# Designing a minibinder against a DUF1491 family protein

The target is a DUF1491 family protein from Hyphomicrobiales.

Target sequence: MRLTSDFWCSAFMRQIRAEGGFAYLTRRGSQEAGAIFILFRRNDGFIDLYAPAPQSAYQGDQNYDDRQFMSVLLSSKEDVVVDKLEKELRFDPDLWLVEVENYNSNTLPHFVHVLNLE

Starting binder sequence: SEEIERIKEEVRKRAREATRELKRAGKLSKEDRDEIFELVDEVNDEEDLEEVREKARELYEKLAEVLQ

Predicted complex (target, then binder):
Amino acid sequence: MRLTSDFWCSAFMRQIRAEGGFAYLTRRGSQEAGAIFILFRRNDGFIDLYAPAPQSAYQGDQNYDDRQFMSVLLSSKEDVVVDKLEKELRFDPDLWLVEVENYNSNTLPHFVHVLNLE
Amino acid sequence: SEEIERIKEEVRKRAREATRELKRAGKLSKEDRDEIFELVDEVNDEEDLEEVREKARELYEKLAEVLQ
């Protein structure tokens, strides 16, 4: 069973909040299938931005709540992140944006997987 | 409906702005934060226009109380 983007974002934000973090739905996208971007706003003022992993990774995940992400910006300033998001929105106006604060991104929920593309 | 989604979007925006400002000022308790997020979730989960409006007002009253 595959969760909609709407439901996944809601579950993600609830889990972050349960762990003491702040999570906001900054942009609502396509209810069923919109791509989910996750923005981690760090206490030092820098931002990490995560995008969905390549589509091939989703083909192996059809029956799970899990979603795979990759970092597309790390330790970046606000203006760089805003510019990146504007470009992403130009190509995909259906994307979702969830912002997270006060949360250690090294302890992401079990259903959130970050690919190491180094 | 379009009106329901407009209210939900405004609720999300207003709550985000308020909690971010209160957090920066050191004026947001965990209890108030949790209540605010719960109220936002209730608005976003609602499908009836009058219920959405009522729950949005409840949220705005809570925000006004905390910002005081």

Every structure here is a computed model, and every effect on binding is predicted from those models rather than measured.

## The helices facing target Arg17 and Tyr24

The first design makes the swap Ala15Ser in the binder's first helix, where the alanine has no consistent contact with the target. It ranks lower than the starting binder, which remains the reference, meaning the best design so far. The variant cannot be placed reliably on the target, so contacts offer no explanation, though serine is generally less suited to a helix than alanine.

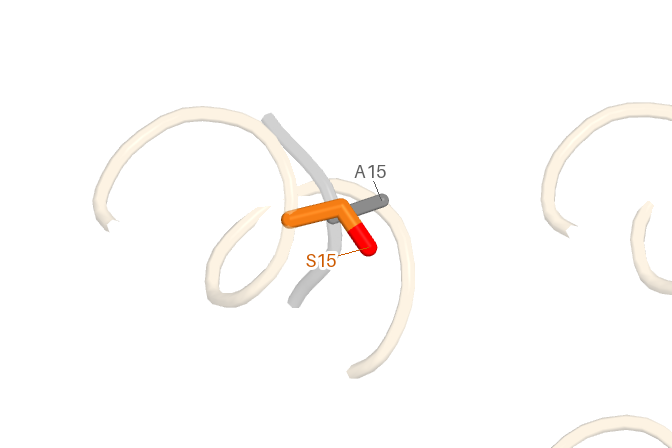
Ala15Ser is shown with the old side chain in gray and the new in orange; target residues, blue in these close-ups, are too distant to appear here. Dashes in these pictures mark polar contacts in a single prediction; a bond that most other predictions lack is treated as absent in the text.

In the second helix, Asp41Ser replaces a residue that forms a salt bridge with target Arg17. The calculation disfavors the swap and finds no dependable binding arrangement. A neutral hydroxyl is probably a poor substitute for a negative charge beside that arginine.

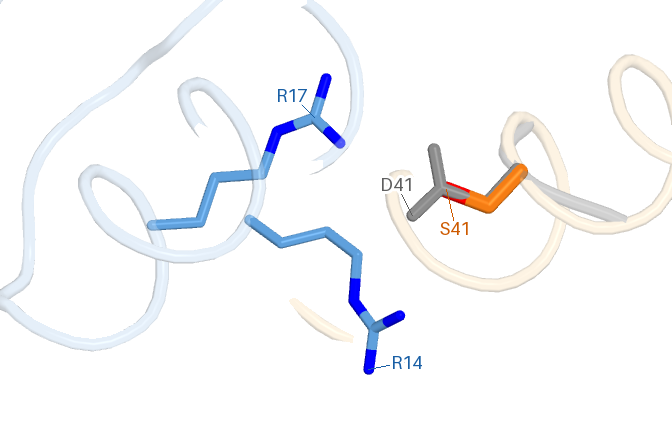
Asp41Ser is laid onto the reference pose, beside target Arg14 and Arg17.

Binder Phe37, one turn away, rests against target Arg17, Phe22 and Tyr24. With Phe37Arg, the design ranks lower, and its position on the target becomes uncertain. The likely cause is that a flexible, charged side chain covers this largely aromatic patch less well than a nonpolar ring.

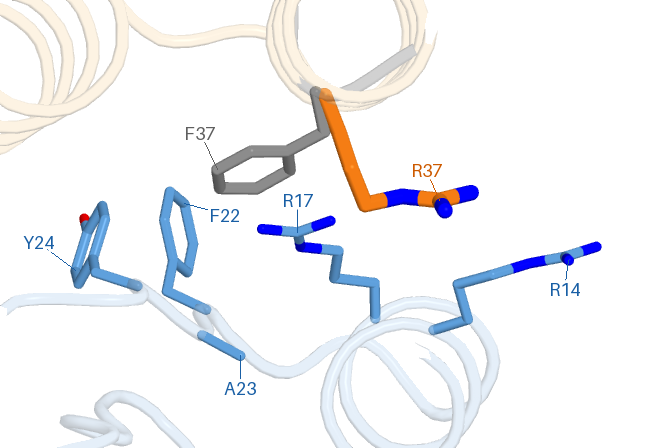
Phe37Arg is overlaid on the reference pose, near target Arg17, Phe22 and Tyr24.

Arg20Glu reverses a charge in the first helix, where the arginine pairs with target Glu99 and Glu101 but also lies near the positive target Arg41. The design ranks about level with the reference, and the swap is not kept. The binder adopts a different pose, with Glu20 hydrogen bonding to target Asn102, so the tie does not show that either charge suits the original pose.

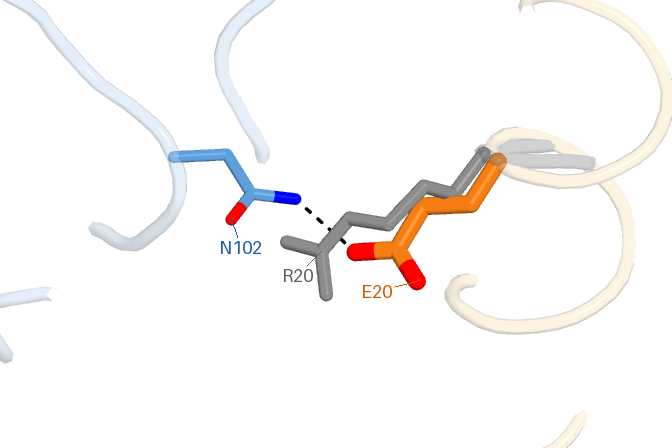
Arg20Glu appears with target Asn102, the old binder laid onto the new pose.

Phe37His puts a different ring against target Arg17, Phe22 and Tyr24. This design is disfavored, and no trustworthy pose emerges. Histidine is smaller and more polar than phenylalanine, which suggests that a ring alone is not enough here.

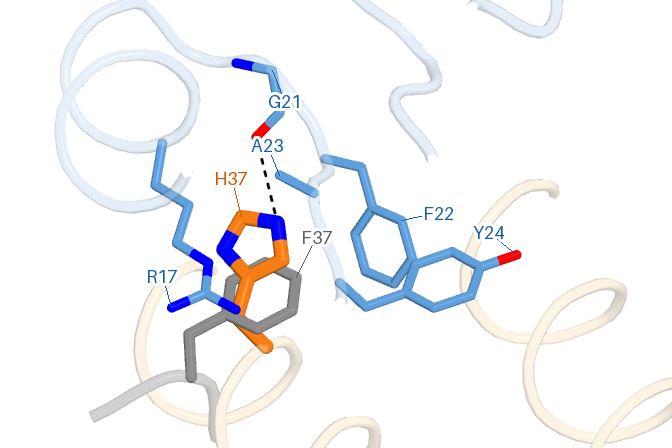
Phe37His is shown among target residues including Arg17, Phe22 and Tyr24.

## The third helix

Val52Leu and Arg57Glu together change binder positions that make no lasting contact with the target. The pair ranks lower and leaves the placement of the binder unresolved. An effect on the binder's own packing or charge balance is possible, but neither swap can be singled out.

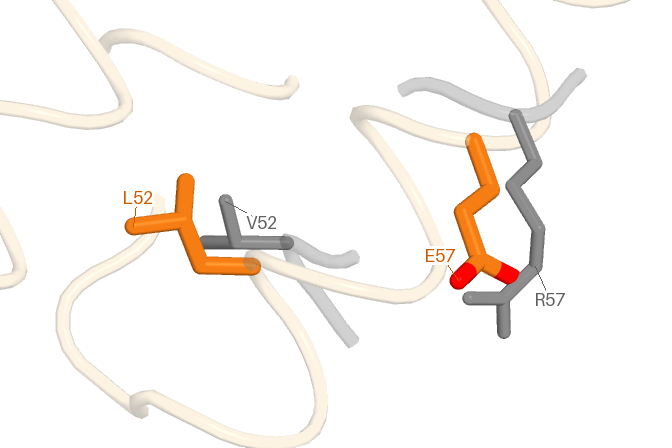
Val52Leu and Arg57Glu are shown, with no target residue near enough to draw.

## Around target Leu25, Arg28 and Arg17

The next design combines Arg12Asp in the first helix with Val40Leu in the second. Binder Arg12 lies against target Leu25, while Val40 has no regular partner on the target. The design ranks far higher and becomes the reference, carrying both swaps forward.

Asp12 now sits against target Tyr24 and Leu25 and hydrogen bonds to the Leu25 backbone, while Leu40 just grazes target Arg17. Binder Lys8 and Glu9 also meet target Arg28, although Lys8 shares its charge. A short hydrogen-bond acceptor may suit the target's strand, and leucine reaches farther than valine, but this comparison cannot divide the credit.

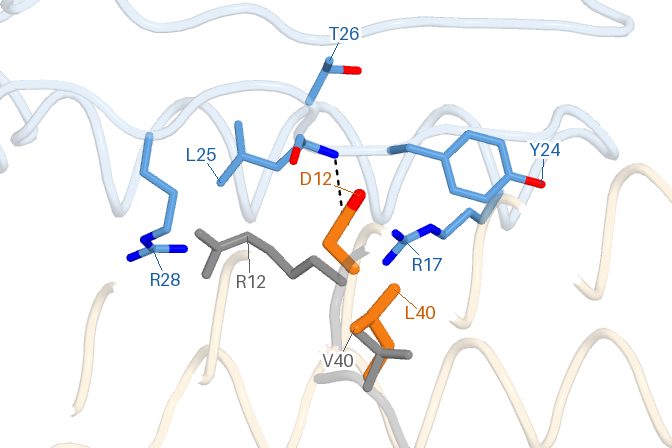
Arg12Asp and Val40Leu are shown with target Arg17, Tyr24, Leu25, Thr26 and Arg28.

Asn44Glu changes a second-helix residue that hydrogen bonds to target Arg28. The calculation favors it, and it joins the reference. Glu44 forms a salt bridge with the same arginine, a gain that presumably outweighs sitting near the negative target Asp6.

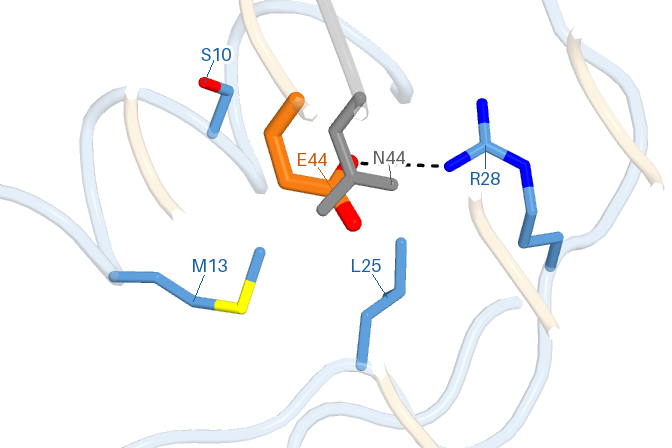
Asn44Glu is seen beside target Ser10, Met13, Leu25 and Arg28.

Binder Asp41 now touches target Arg14 as well as pairing with target Arg17. The Asp41His design ranks lower. Histidine lies against both arginines and hydrogen bonds to Arg17, but the salt bridge is gone. As with serine, the missing negative charge is the likely cost.

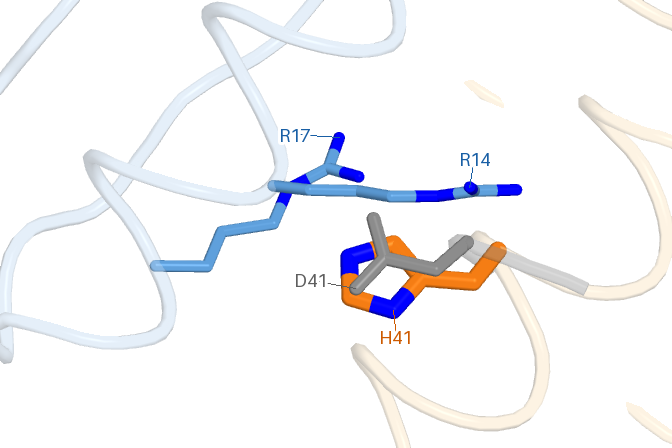
Asp41His is shown facing target Arg14 and Arg17.

Leu40Val restores the starting residue at a position where leucine currently leans on target Arg17. This design is strongly disfavored. Valine makes no consistent target contact, and binder Thr19, Arg20 and Arg33 lose packing against target Phe22, Glu101 and Gly20, respectively, although Asp12 gains a salt bridge to target Arg28. The reversal isolates Leu40 as valuable, perhaps because its extra length helps seat both helices.

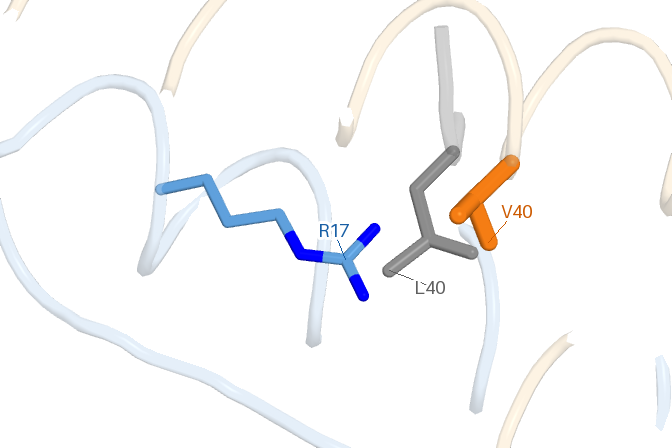
Leu40Val is shown next to target Arg17.

## Target Phe22, Tyr24 and their charged surroundings

Arg16Ile and Phe37Tyr are made together. Binder Arg16, in the first helix, lies along target Tyr24 and Thr26, and Phe37 covers target Arg17, Phe22 and Tyr24. The design ranks far lower, with no reliable model of the complex. Isoleucine's branch near the backbone may fit the helix poorly, or tyrosine's hydroxyl may be hard to bury, but the effects are not separated.

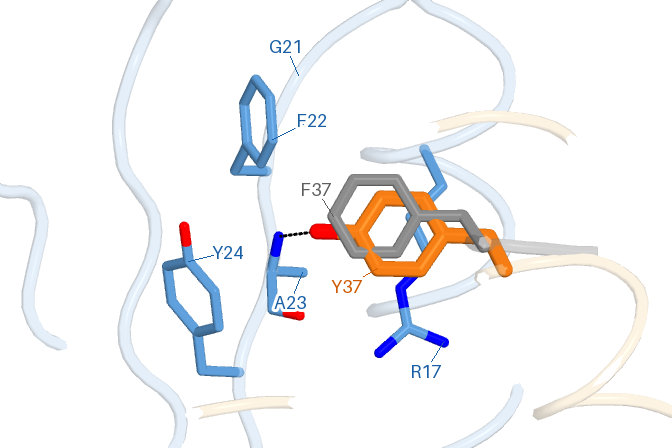
The Phe37Tyr swap is shown with target Arg17, Gly21, Phe22, Ala23 and Tyr24.

Arg33Tyr replaces a second-helix arginine that hydrogen bonds to the backbone of target Arg17 and Gly21 and touches target Gly20 and Phe22. The calculation heavily disfavors it and settles on no convincing pose. Arginine can donate hydrogen bonds to several backbone carbonyls at once, which tyrosine probably cannot reproduce.

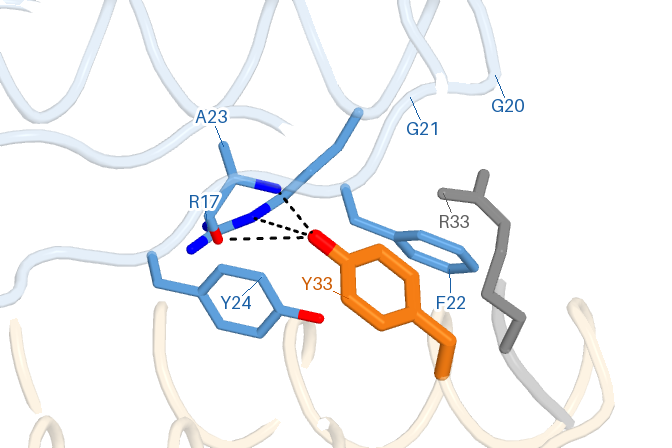
Arg33Tyr appears near target Arg17, Gly20, Gly21 and Phe22.

Arg20Met puts a neutral chain in place of the arginine that pairs with target Glu99 and Glu101, near target Arg41. The result ranks far lower, and the binding geometry is uncertain. Since glutamate was tolerated in another pose on the starting binder, this position may need a polar or charged tip more than a positive charge as such.

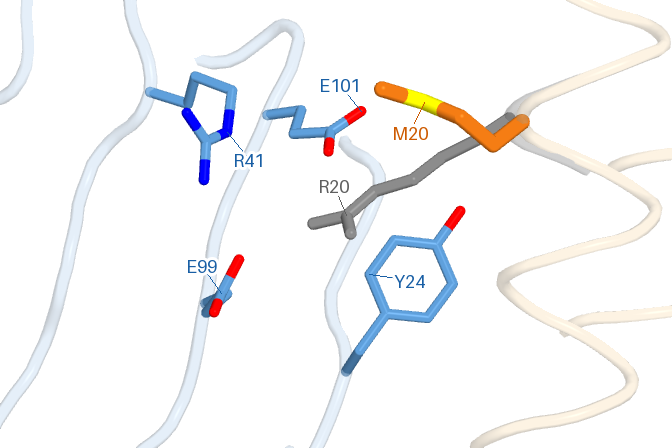
Arg20Met is laid onto the reference pose, with target Tyr24, Arg41, Glu99 and Glu101.

Glu44Asp shortens the binder side chain that pairs with target Arg28 near target Asp6. It ranks far below the reference. Asp44 keeps both relationships and binder Asp12 gains a salt bridge to Arg28, while binder Thr19 and Arg33 lose touch with target Phe22 and Gly20, respectively. Local contacts do not explain so large a drop, though a shorter link may pull the binder slightly out of place.

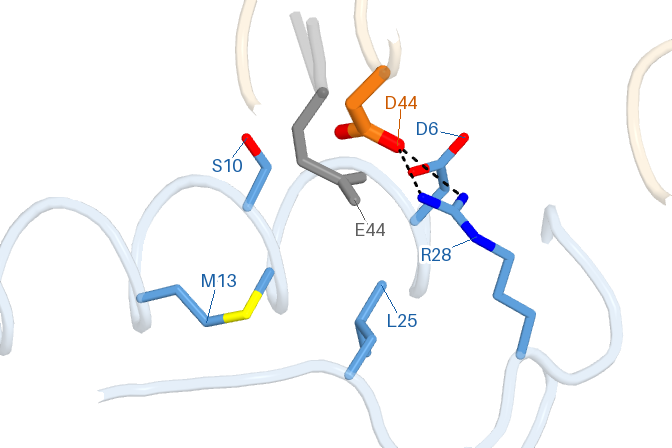
Glu44Asp is shown with target Asp6, Ser10, Met13, Leu25 and Arg28.

Leu22Phe and Lys23Leu alter neighbors in the first helix. Binder Leu22 has no stable target contact, whereas Lys23 lies against target Phe22 and forms a salt bridge with target Glu101. The pair is strongly disfavored. The new phenylalanine finds no partner on the target, and Leu23 keeps the packing without the salt bridge. That lost charge pair is a plausible cause, but the added bulk at position 22 could also contribute.

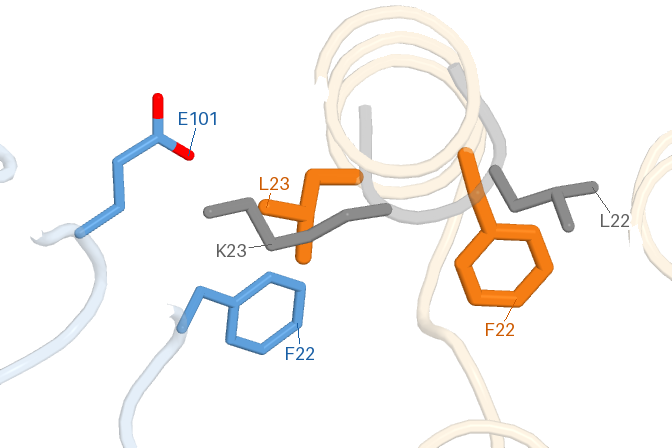
Leu22Phe and Lys23Leu on the binder are shown with target Phe22 and Glu101.

Arg16Leu changes only the binder residue lying along target Tyr24 and Thr26. This design ranks higher and takes over as the reference. Leu16 keeps the Tyr24 contact, and binder Glu9 now meets target Thr26 and Arg27 and hydrogen bonds to the backbone of target Arg28. A compact, helix-friendly side chain may cover the tyrosine while letting the helix settle closer. Isoleucine was tried only alongside Phe37Tyr, so it offers no direct comparison.

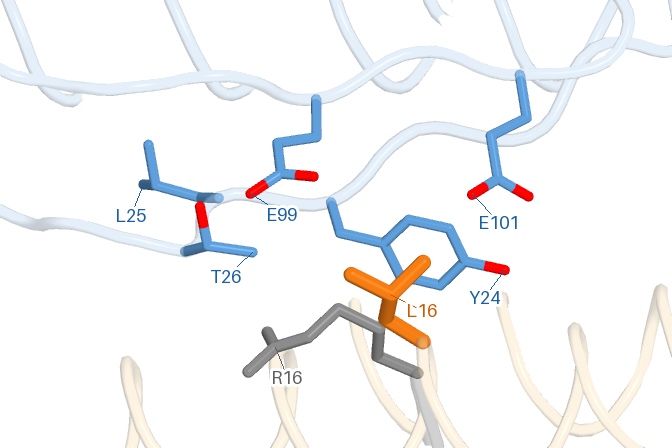
Arg16Leu is seen with target Tyr24, Leu25, Thr26, Glu99 and Glu101.

## Target Thr26 to Arg28 and the neighboring helix

Glu9Ile is paired with Phe37Met. Binder Glu9 runs along target Thr26, Arg27 and Arg28 and bonds to the Arg28 backbone, while Phe37 sits on target Arg17, Phe22 and Tyr24. The calculation disfavors the combination.

Met37 keeps the same partners, and Ile9 touches target Leu25, Thr26 and Arg27 without the backbone bond. Binder Glu5 trades its salt bridge to target Arg28 and hydrogen bond to target Gln31 for simple packing on Arg28, while Leu40 gains contact with target Arg17 and Tyr24. The lost polar bonds may outweigh the new packing, although methionine could share the blame.

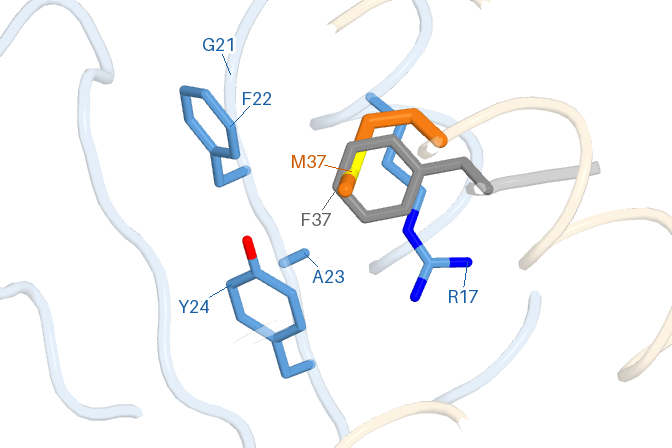
The Phe37Met swap is shown near target Arg17, Phe22 and Tyr24.

Asp41Lys reverses the charge of a binder residue that now forms salt bridges with target Arg14 and Arg17. The design ranks far lower. Its pose changes, and Lys41 only brushes target Arg17 and Ala18. Repulsion from the arginines is the likely reason, consistent with the preference for an acid suggested by serine and histidine.

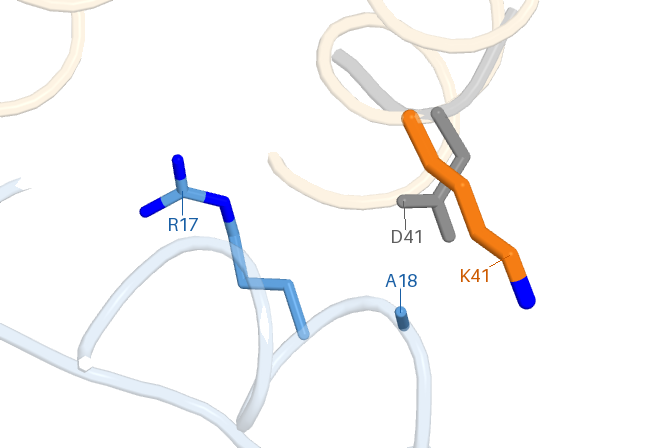
Asp41Lys appears with target Arg17 and Ala18, the old binder laid onto the new pose.

Glu9Tyr places a ring where the binder's glutamate follows target Thr26 to Arg28 and bonds to the backbone. It is heavily disfavored. Tyr9 makes only glancing contact with target Thr26 and Arg28. Binder Glu44 loses its salt bridge to Arg28, Lys13 its contact with target Thr26, and Lys23 its hydrogen bond to target Asn102, although Leu40 regains target Arg17. As with isoleucine, the backbone bond disappears, suggesting that glutamate helps hold this end of the interface in place.

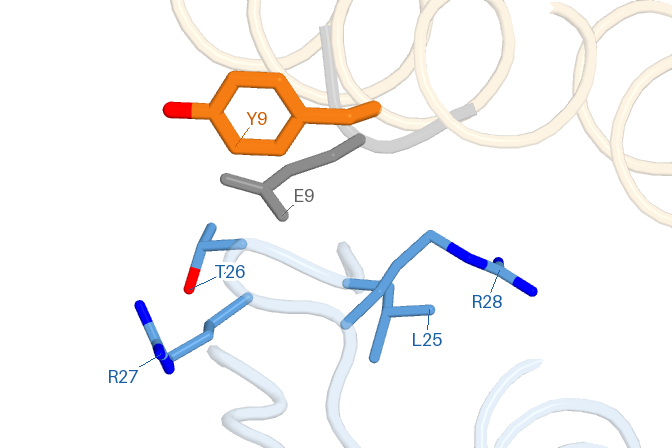
Glu9Tyr is shown beside target Leu25, Thr26, Arg27 and Arg28.

## The whole interface

The best design overall carries Arg12Asp, Arg16Leu, Val40Leu and Asn44Glu. It ranks far higher than the starting binder, and its interface is predicted with confidence.

Final binder sequence: SEEIERIKEEVDKRALEATRELKRAGKLSKEDRDEIFELLDEVEDEEDLEEVREKARELYEKLAEVLQ

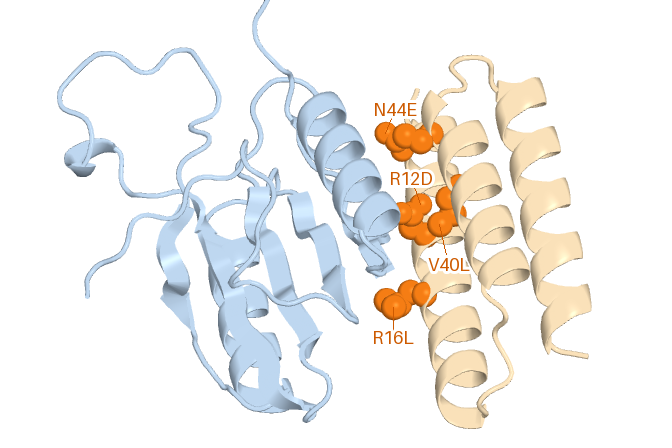
The final complex shows the target in pale blue and the binder in pale orange, with side chains that differ from the start as orange spheres.

At the center, the predictions favor nonpolar cover for target Phe22 and Tyr24, supplied by binder Phe37 and Leu16 alongside Ala15, Thr19 and Leu28. Arginine and histidine are disfavored at position 37, as are tyrosine and methionine in combination with other swaps. Leucine is strongly preferred to valine at position 40, although it has no consistent target contact in the final model and may act partly by positioning its neighbors.

Around that center, the predictions favor acids facing the target's arginines: binder Asp41 for target Arg14 and Arg17, and Glu44, with its full length, for target Arg28. They also favor side chains that hydrogen bond to the target's backbone, namely binder Glu9 to Arg28 and binder Arg33 to Arg17 and Gly21. Binder Asp12 does the same at target Leu25, though its benefit is never isolated. Near target Glu101, binder Arg20 and Lys23 provide complementary charge in the final pose.

For predicted binding, the changes to avoid are a neutral or positive residue at binder position 41, a shorter side chain at 40 or 44, a polar replacement for Phe37, and nonpolar or aromatic residues in place of the charged ones at 9, 20, 33 and probably 23.